# Mutating a minibinder against a META domain-containing protein

The target is a META domain-containing protein from an Actinomycetes bacterium, possibly just one domain of it.

Target sequence: MRACRLPLHLVAAAALALPLTACGGGPSGGGPGATALTAGPWQAASVRWDGADRPVIEGTVLTLRFDAGGQASGSGGCNTFGGPYALDGGQLRIGPLAATLRACAGPAGANEQEAGYFAALGSVRGLRLAGGLLTLLDARGRTAVTLRRGRLAPIG

The starting binder has 85 residues: DDYAEWVIRNLRRFARKMSRPEARAFLRSMREKLERFRDSDDDGPRYFRNRFRNGDSEFQLYFTMDKREADALLRALERLYRELQ

Computed backbone of the complex, before any changes:
Amino acid sequence: MRACRLPLHLVAAAALALPLTACGGGPSGGGPGATALTAGPWQAASVRWDGADRPVIEGTVLTLRFDAGGQASGSGGCNTFGGPYALDGGQLRIGPLAATLRACAGPAGANEQEAGYFAALGSVRGLRLAGGLLTLLDARGRTAVTLRRGRLAPIG
Amino acid sequence: DDYAEWVIRNLRRFARKMSRPEARAFLRSMREKLERFRDSDDDGPRYFRNRFRNGDSEFQLYFTMDKREADALLRALERLYRELQ
């Protein structure tokens, strides 16, 4: 199993490109508040790309975290990314995202999945949170990314 | 458009951290890609990638827009580009 793993601290360097917008207001309309969203980390279970909802490729780990200061960050399997987010009235906006420029060595499809993940995150306009499942929605209400609560930083 | 306003607000902050020639080149490249999308038959949404440098390292900036959002961003981008003349 070859996973595209990136050190989490590289995400902080990408975030230097975009100043944080303070978006930690009260709970969002339609259910989940900023507290629930920021309680993560989140780990993607599926991503809509190339016209279909696709499970995350075995051997890869796609992550997403929302901090209280208005920054989203994570890994697309090979590259780390960061950028602003805002949650207001049930509307979620992510990006623009800045990411490192490494090519995945594998597994097969990892580069395409990473590009698909970043595209899907950029398409997000809303969310639904229920039962520990975070569903990020595009402008038409279609699922862009489905995530579960992840574990904290890897222990080894 | 709410998303286009979100993007341009963040691009303005980002551009302020570049030298003026770098910011102009970055925004021109982005404008050209948005114009090509506007002129295409593809209704989107379309995924945009724009390279930038931070120190000696190169990064990619990503966002995704449909045609309406892209049109709104183009108008706002023209204003930002003129501000950097």

The site spans the target's strands and loops from Pro84 to Leu101, a helix bearing Phe118 and Ala119, and nearby Arg125. All structures and effects on binding described here are computed predictions, not laboratory measurements. Each variant is made from, and compared with, the best design so far, called the template.

## 1. F63N

What does F63N do in the binder's second strand?

It gives a predicted loss. Phe63 only grazes target Pro96, and Asn63 rests against it, but binder Tyr3 loses its hydrogen bond to the backbone of target Ile94. The ring may help support the binder's fold.

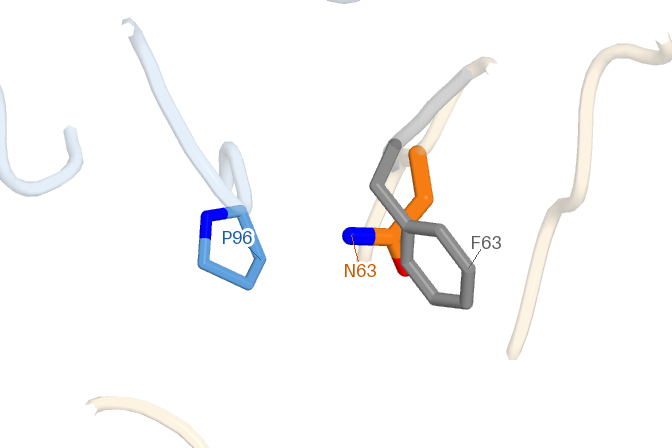
F63N beside target Pro96, with the old side chain gray, the new one orange and the target blue. Throughout, dashed lines are the polar contacts of just the one model drawn; the text follows the consensus of the predictions, so the two can differ.

## 2. Y3Q/L11F

How does the first helix respond to Y3Q/L11F?

The pair is predicted to be damaging. Tyr3 lies against target Arg93 and Arg125 and bonds to Ile94, whereas Gln3 meets target Pro96 in a shifted pose. Position 11 has no steady contact either way, though it may share the blame.

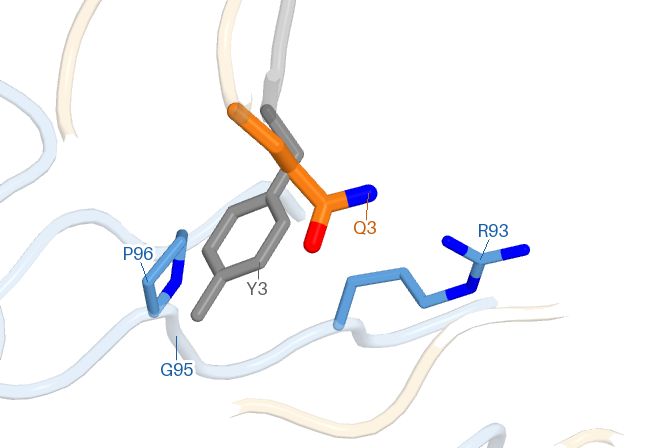
Y3Q with target Arg93, Gly95 and Pro96.

## 3. F63R

What if F63R places a charge in the second strand?

A large predicted loss follows, and the binder cannot be placed reliably. Contacts therefore offer no explanation, although arginine may disturb hydrophobic packing around the old ring.

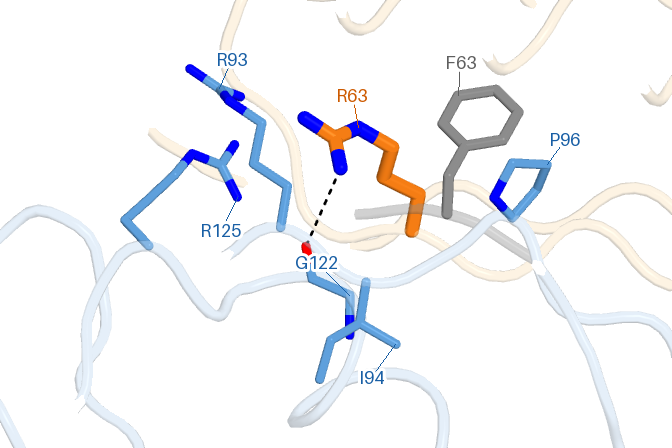
F63R with target Arg93, Pro96 and Arg125.

## 4. W6F

What comes of W6F, a smaller ring in the first helix?

It brings a predicted gain and joins the template. Like the tryptophan, Phe6 touches target Pro84, Tyr85, Ala86 and Arg93. It gives up a hydrogen bond to the backbone of target Gly95 but reaches Ile94, suggesting that fit matters more here than that bond.

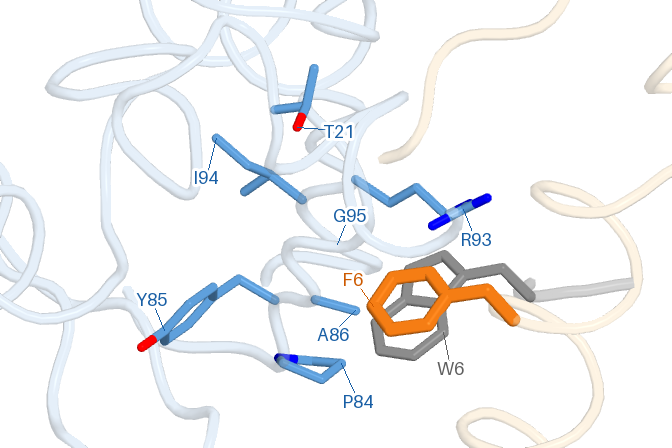
W6F among target Pro84, Tyr85, Ala86, Arg93 and Ile94.

## 5. L61I

Does moving a side-chain branch with L61I matter?

Yes, it is predicted to be damaging. This second-strand residue still touches target Pro96 and Ala98, but binder Phe52 loses contact with that alanine. Branching nearer the backbone may unsettle neighboring side chains.

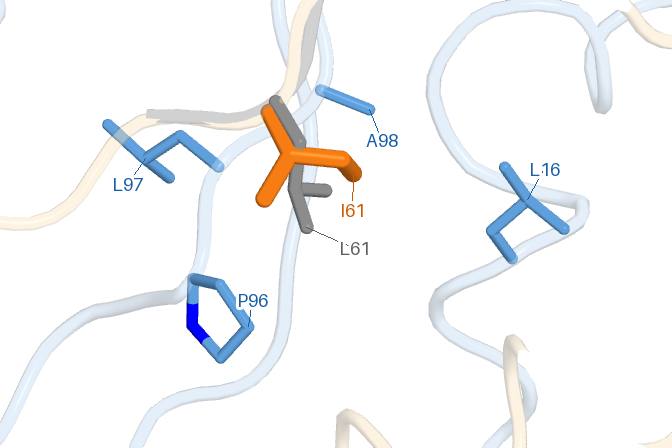
L61I with target Pro96, Leu97 and Ala98.

## 6. E69L

What happens when E69L removes a charge from the third helix?

The predicted loss is large. Glu69 forms a salt bridge with target Arg125, while Leu69 finds no lasting partner. Binder Thr64 also loses its backbone hydrogen bond to that arginine, so the charge pair may hold this region in place.

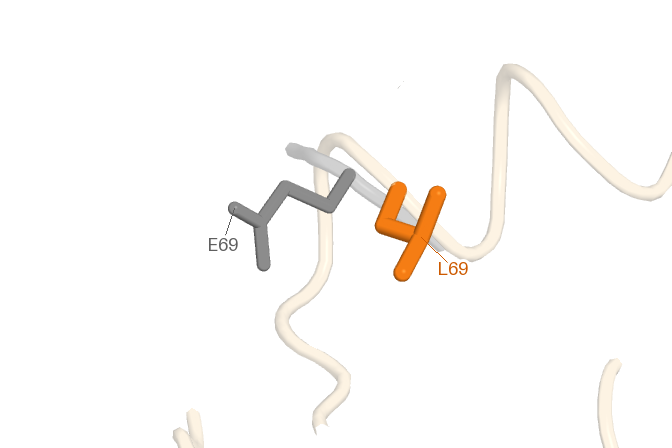
E69L, with no target residue close enough to show.

## 7. Y62R/E69K

How do the two positive charges of Y62R/E69K fare?

They are predicted to be severely damaging, leaving no dependable pose. In the template, second-strand Tyr62 covers target Leu97, Ala99 and Phe118. Arginine may suit that nonpolar patch poorly, and Lys69 may repel target Arg125, but the effects cannot be separated.

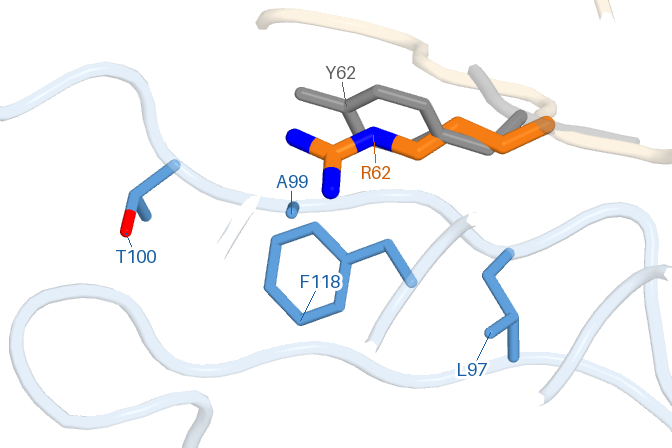
Y62R overlaid on the earlier pose, near target Leu97, Ala99 and Phe118.

## 8. E58V/M65R

What about E58V/M65R, at opposite ends of the second strand?

The result is a large predicted loss, with the binder's placement uncertain. Glu58 only brushes target Leu101, and Met65 target Arg125, so the old contacts explain little. Repulsion between binder Arg65 and target Arg125 is one possibility.

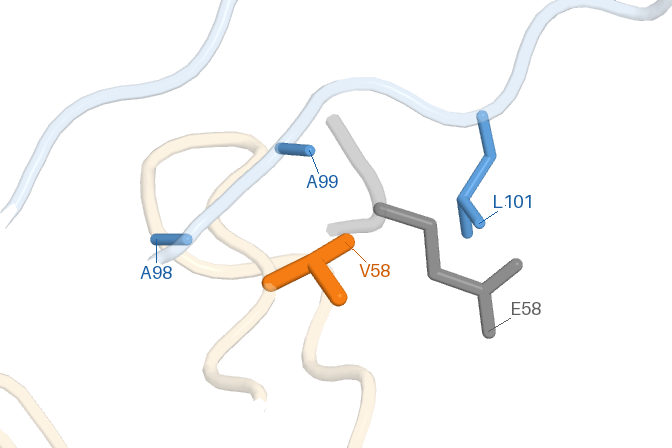
E58V overlaid on the earlier pose, near target Ala98, Ala99 and Leu101.

## 9. F59L/F63I

What follows when F59L/F63I replaces two second-strand rings with aliphatic groups?

The exchange is predicted to be damaging. Leu59 retains target Ala99 and Thr100, and Ile63 retains target Pro96. However, binder Tyr3 and Phe6 both lose contacts with target Ile94, suggesting a knock-on effect on the first helix.

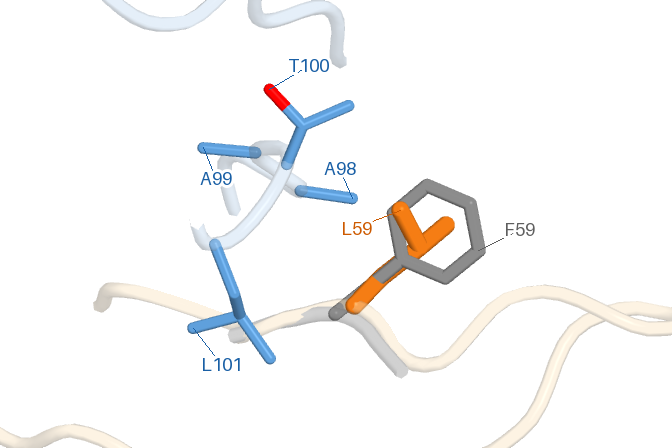
F59L beside target Ala99 and Thr100.

## 10. F6L

How does leucine compare with phenylalanine in F6L?

It is predicted to be tolerated, with essentially no change, and the template keeps Phe6. Of the ring's partners, Leu6 retains only target Pro84 and Arg93. New contacts elsewhere, including binder Asn10 with target Pro96, may compensate.

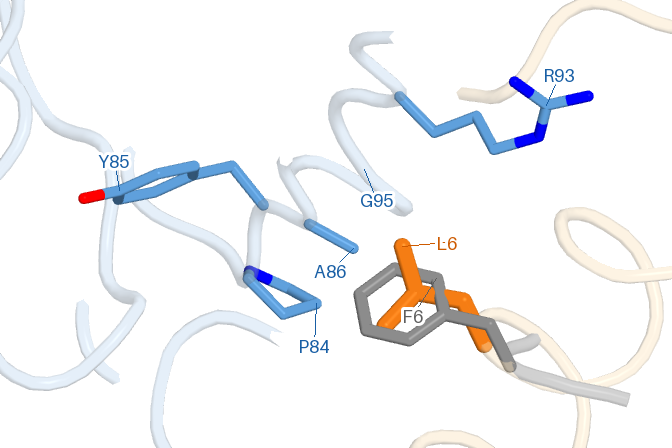
F6L with target Pro84, Tyr85, Ala86 and Arg93.

## 11. T64I

What is the effect of T64I in the second strand?

It causes a large predicted loss. Thr64 hydrogen-bonds to the backbone of target Ala119 and, through its own backbone, to target Arg125. Ile64 sits against target Ala119, Gly122 and Ser123 but makes neither bond, and packing alone seems a poor substitute.

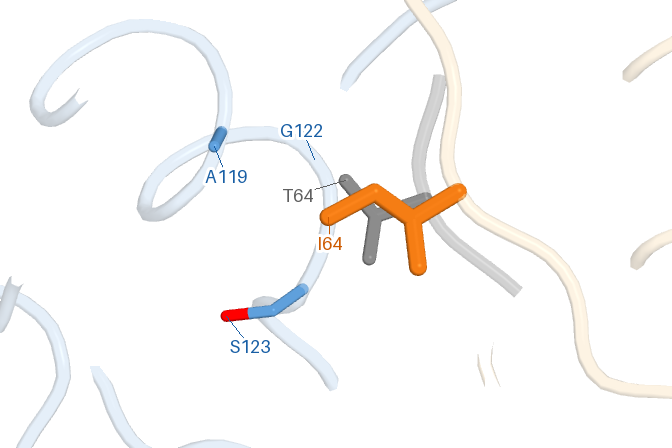
T64I against target Ala119, Gly122 and Ser123.

## 12. F52I/M65I

Where does F52I/M65I, one mutation in each of two strands, lead?

It leads to a predicted loss. Phe52 reaches target Ala98 from the first strand, and Ile52 no longer does so steadily. Position 65 still only skims target Arg125. The missing ring is a plausible cause, though it is not tested alone.

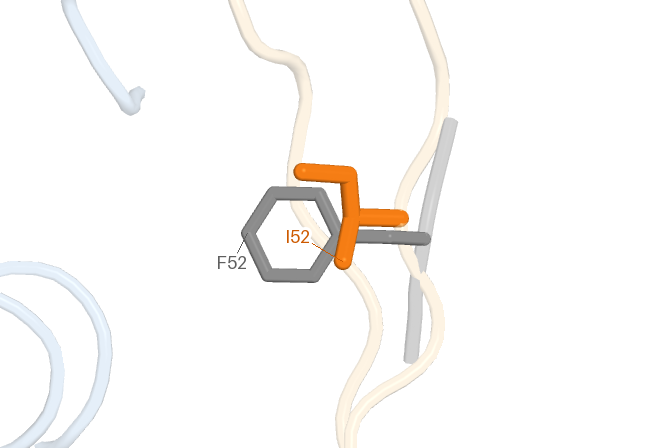
F52I, with no target residue near enough to draw.

## 13. D2S/Q60L

What does D2S/Q60L do in the opening loop and second strand?

The pair is predicted to be advantageous, and both mutations enter the template. Like glutamine, Leu60 pairs backbones with target Ala99 and touches Leu101, a nonpolar neighbor that leucine may suit better. Position 2 remains in marginal contact with target Arg93. Either mutation could contribute.

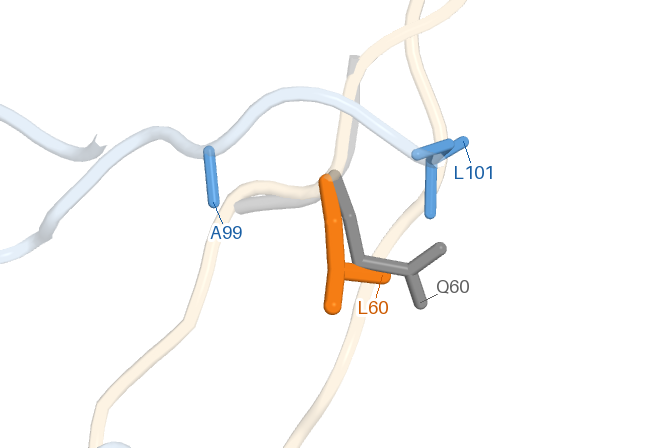
Q60L with target Ala99 and Leu101.

## 14. L61I/T64V

How does the second strand take L61I/T64V?

The predicted loss is large. Ile61 keeps target Ala98 but loses Pro96. Val64 resembles threonine in shape and preserves the backbone bond to target Arg125, yet has no hydroxyl to bond with target Ala119. That hydroxyl probably matters, although L61I alone already gives a predicted loss on an earlier template.

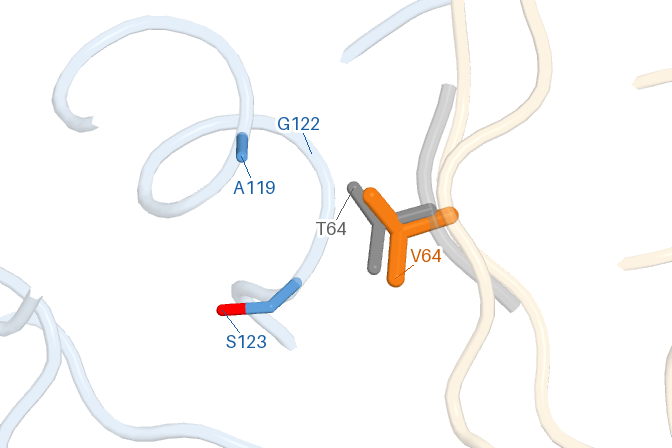
T64V with target Ala119, Gly122 and Ser123.

## 15. F63N

What does F63N do on the present template?

Here it is predicted to be severely damaging. Both side chains touch target Pro96, but binder Asn10 and Leu11 lose that proline, and Tyr3 again loses its bond to target Ile94. Phe63 may help position the first helix.

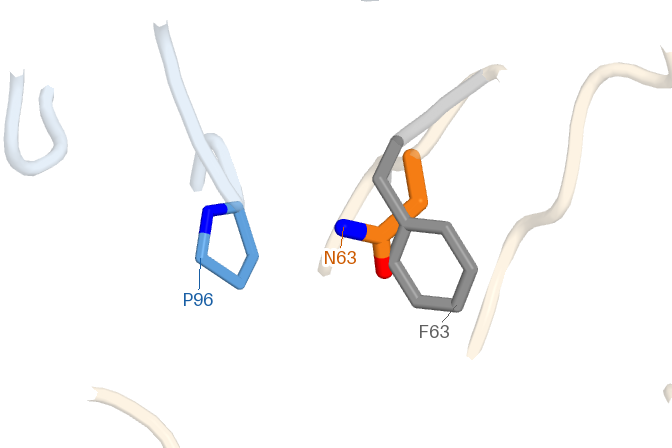
F63N next to target Pro96.

## 16. D1E/Y62L

What results from D1E/Y62L, at the binder's N-terminus and in its second strand?

There is a predicted gain, and both mutations are kept. Leu62 holds the backbone pairing with target Leu97 and the contact with Phe118, but no longer packs against Leu97. Glu1 retains a backbone bond to target Arg93 without Asp1's salt bridge. These contacts do not explain the gain, and neither mutation is isolated.

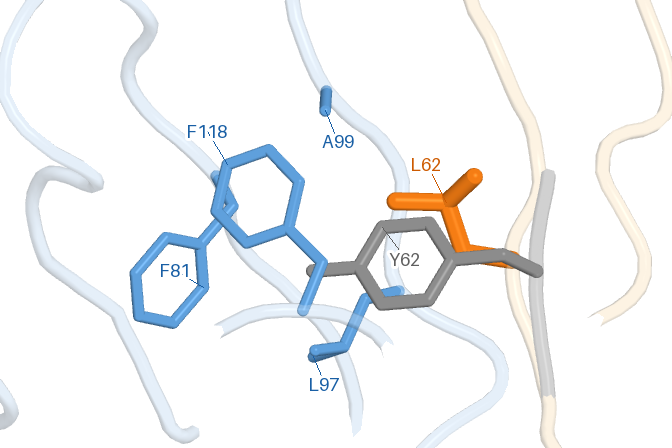
Y62L with target Phe81, Leu97, Ala99 and Phe118.

## The resulting design

The best design overall carries D1E/D2S/W6F/Q60L/Y62L. It shows a large predicted gain over the start, with a confidently modelled interface.

Final sequence: ESYAEFVIRNLRRFARKMSRPEARAFLRSMREKLERFRDSDDDGPRYFRNRFRNGDSEFLLLFTMDKREADALLRALERLYRELQ

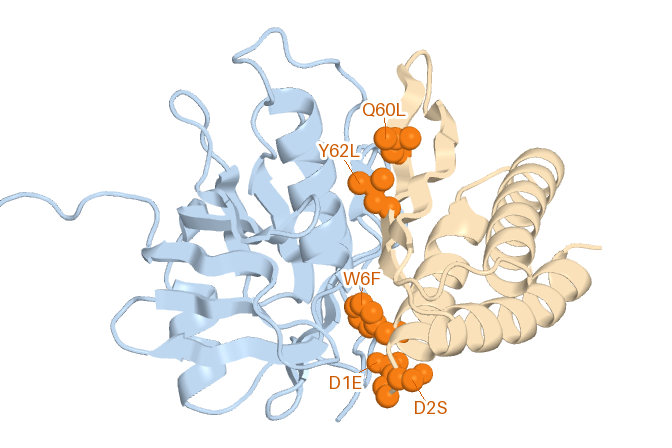
The final complex, with the target pale blue, the binder pale orange and the mutated side chains as orange spheres.

## What does this target want from a binder?

The predictions favor a strand whose positions 60 and 62 pair backbones with target Ala99 and Leu97. Leucine serves at both, though each arrives alongside another mutation. Around them, the favored design keeps Leu61 and the rings of Phe52, Phe59 and Phe63.

In the first helix, the predictions favor Tyr3 beside target Arg93, and phenylalanine over tryptophan at position 6, where leucine does about as well. They also favor two polar anchors: Thr64, bonded to target Ala119, and Glu69, paired with target Arg125.

The changes they disfavor are making either anchor nonpolar, placing asparagine or arginine at 63, and using isoleucine at 61. On the evidence of paired mutations only, positive charges at 62, 65 and 69 are also best avoided.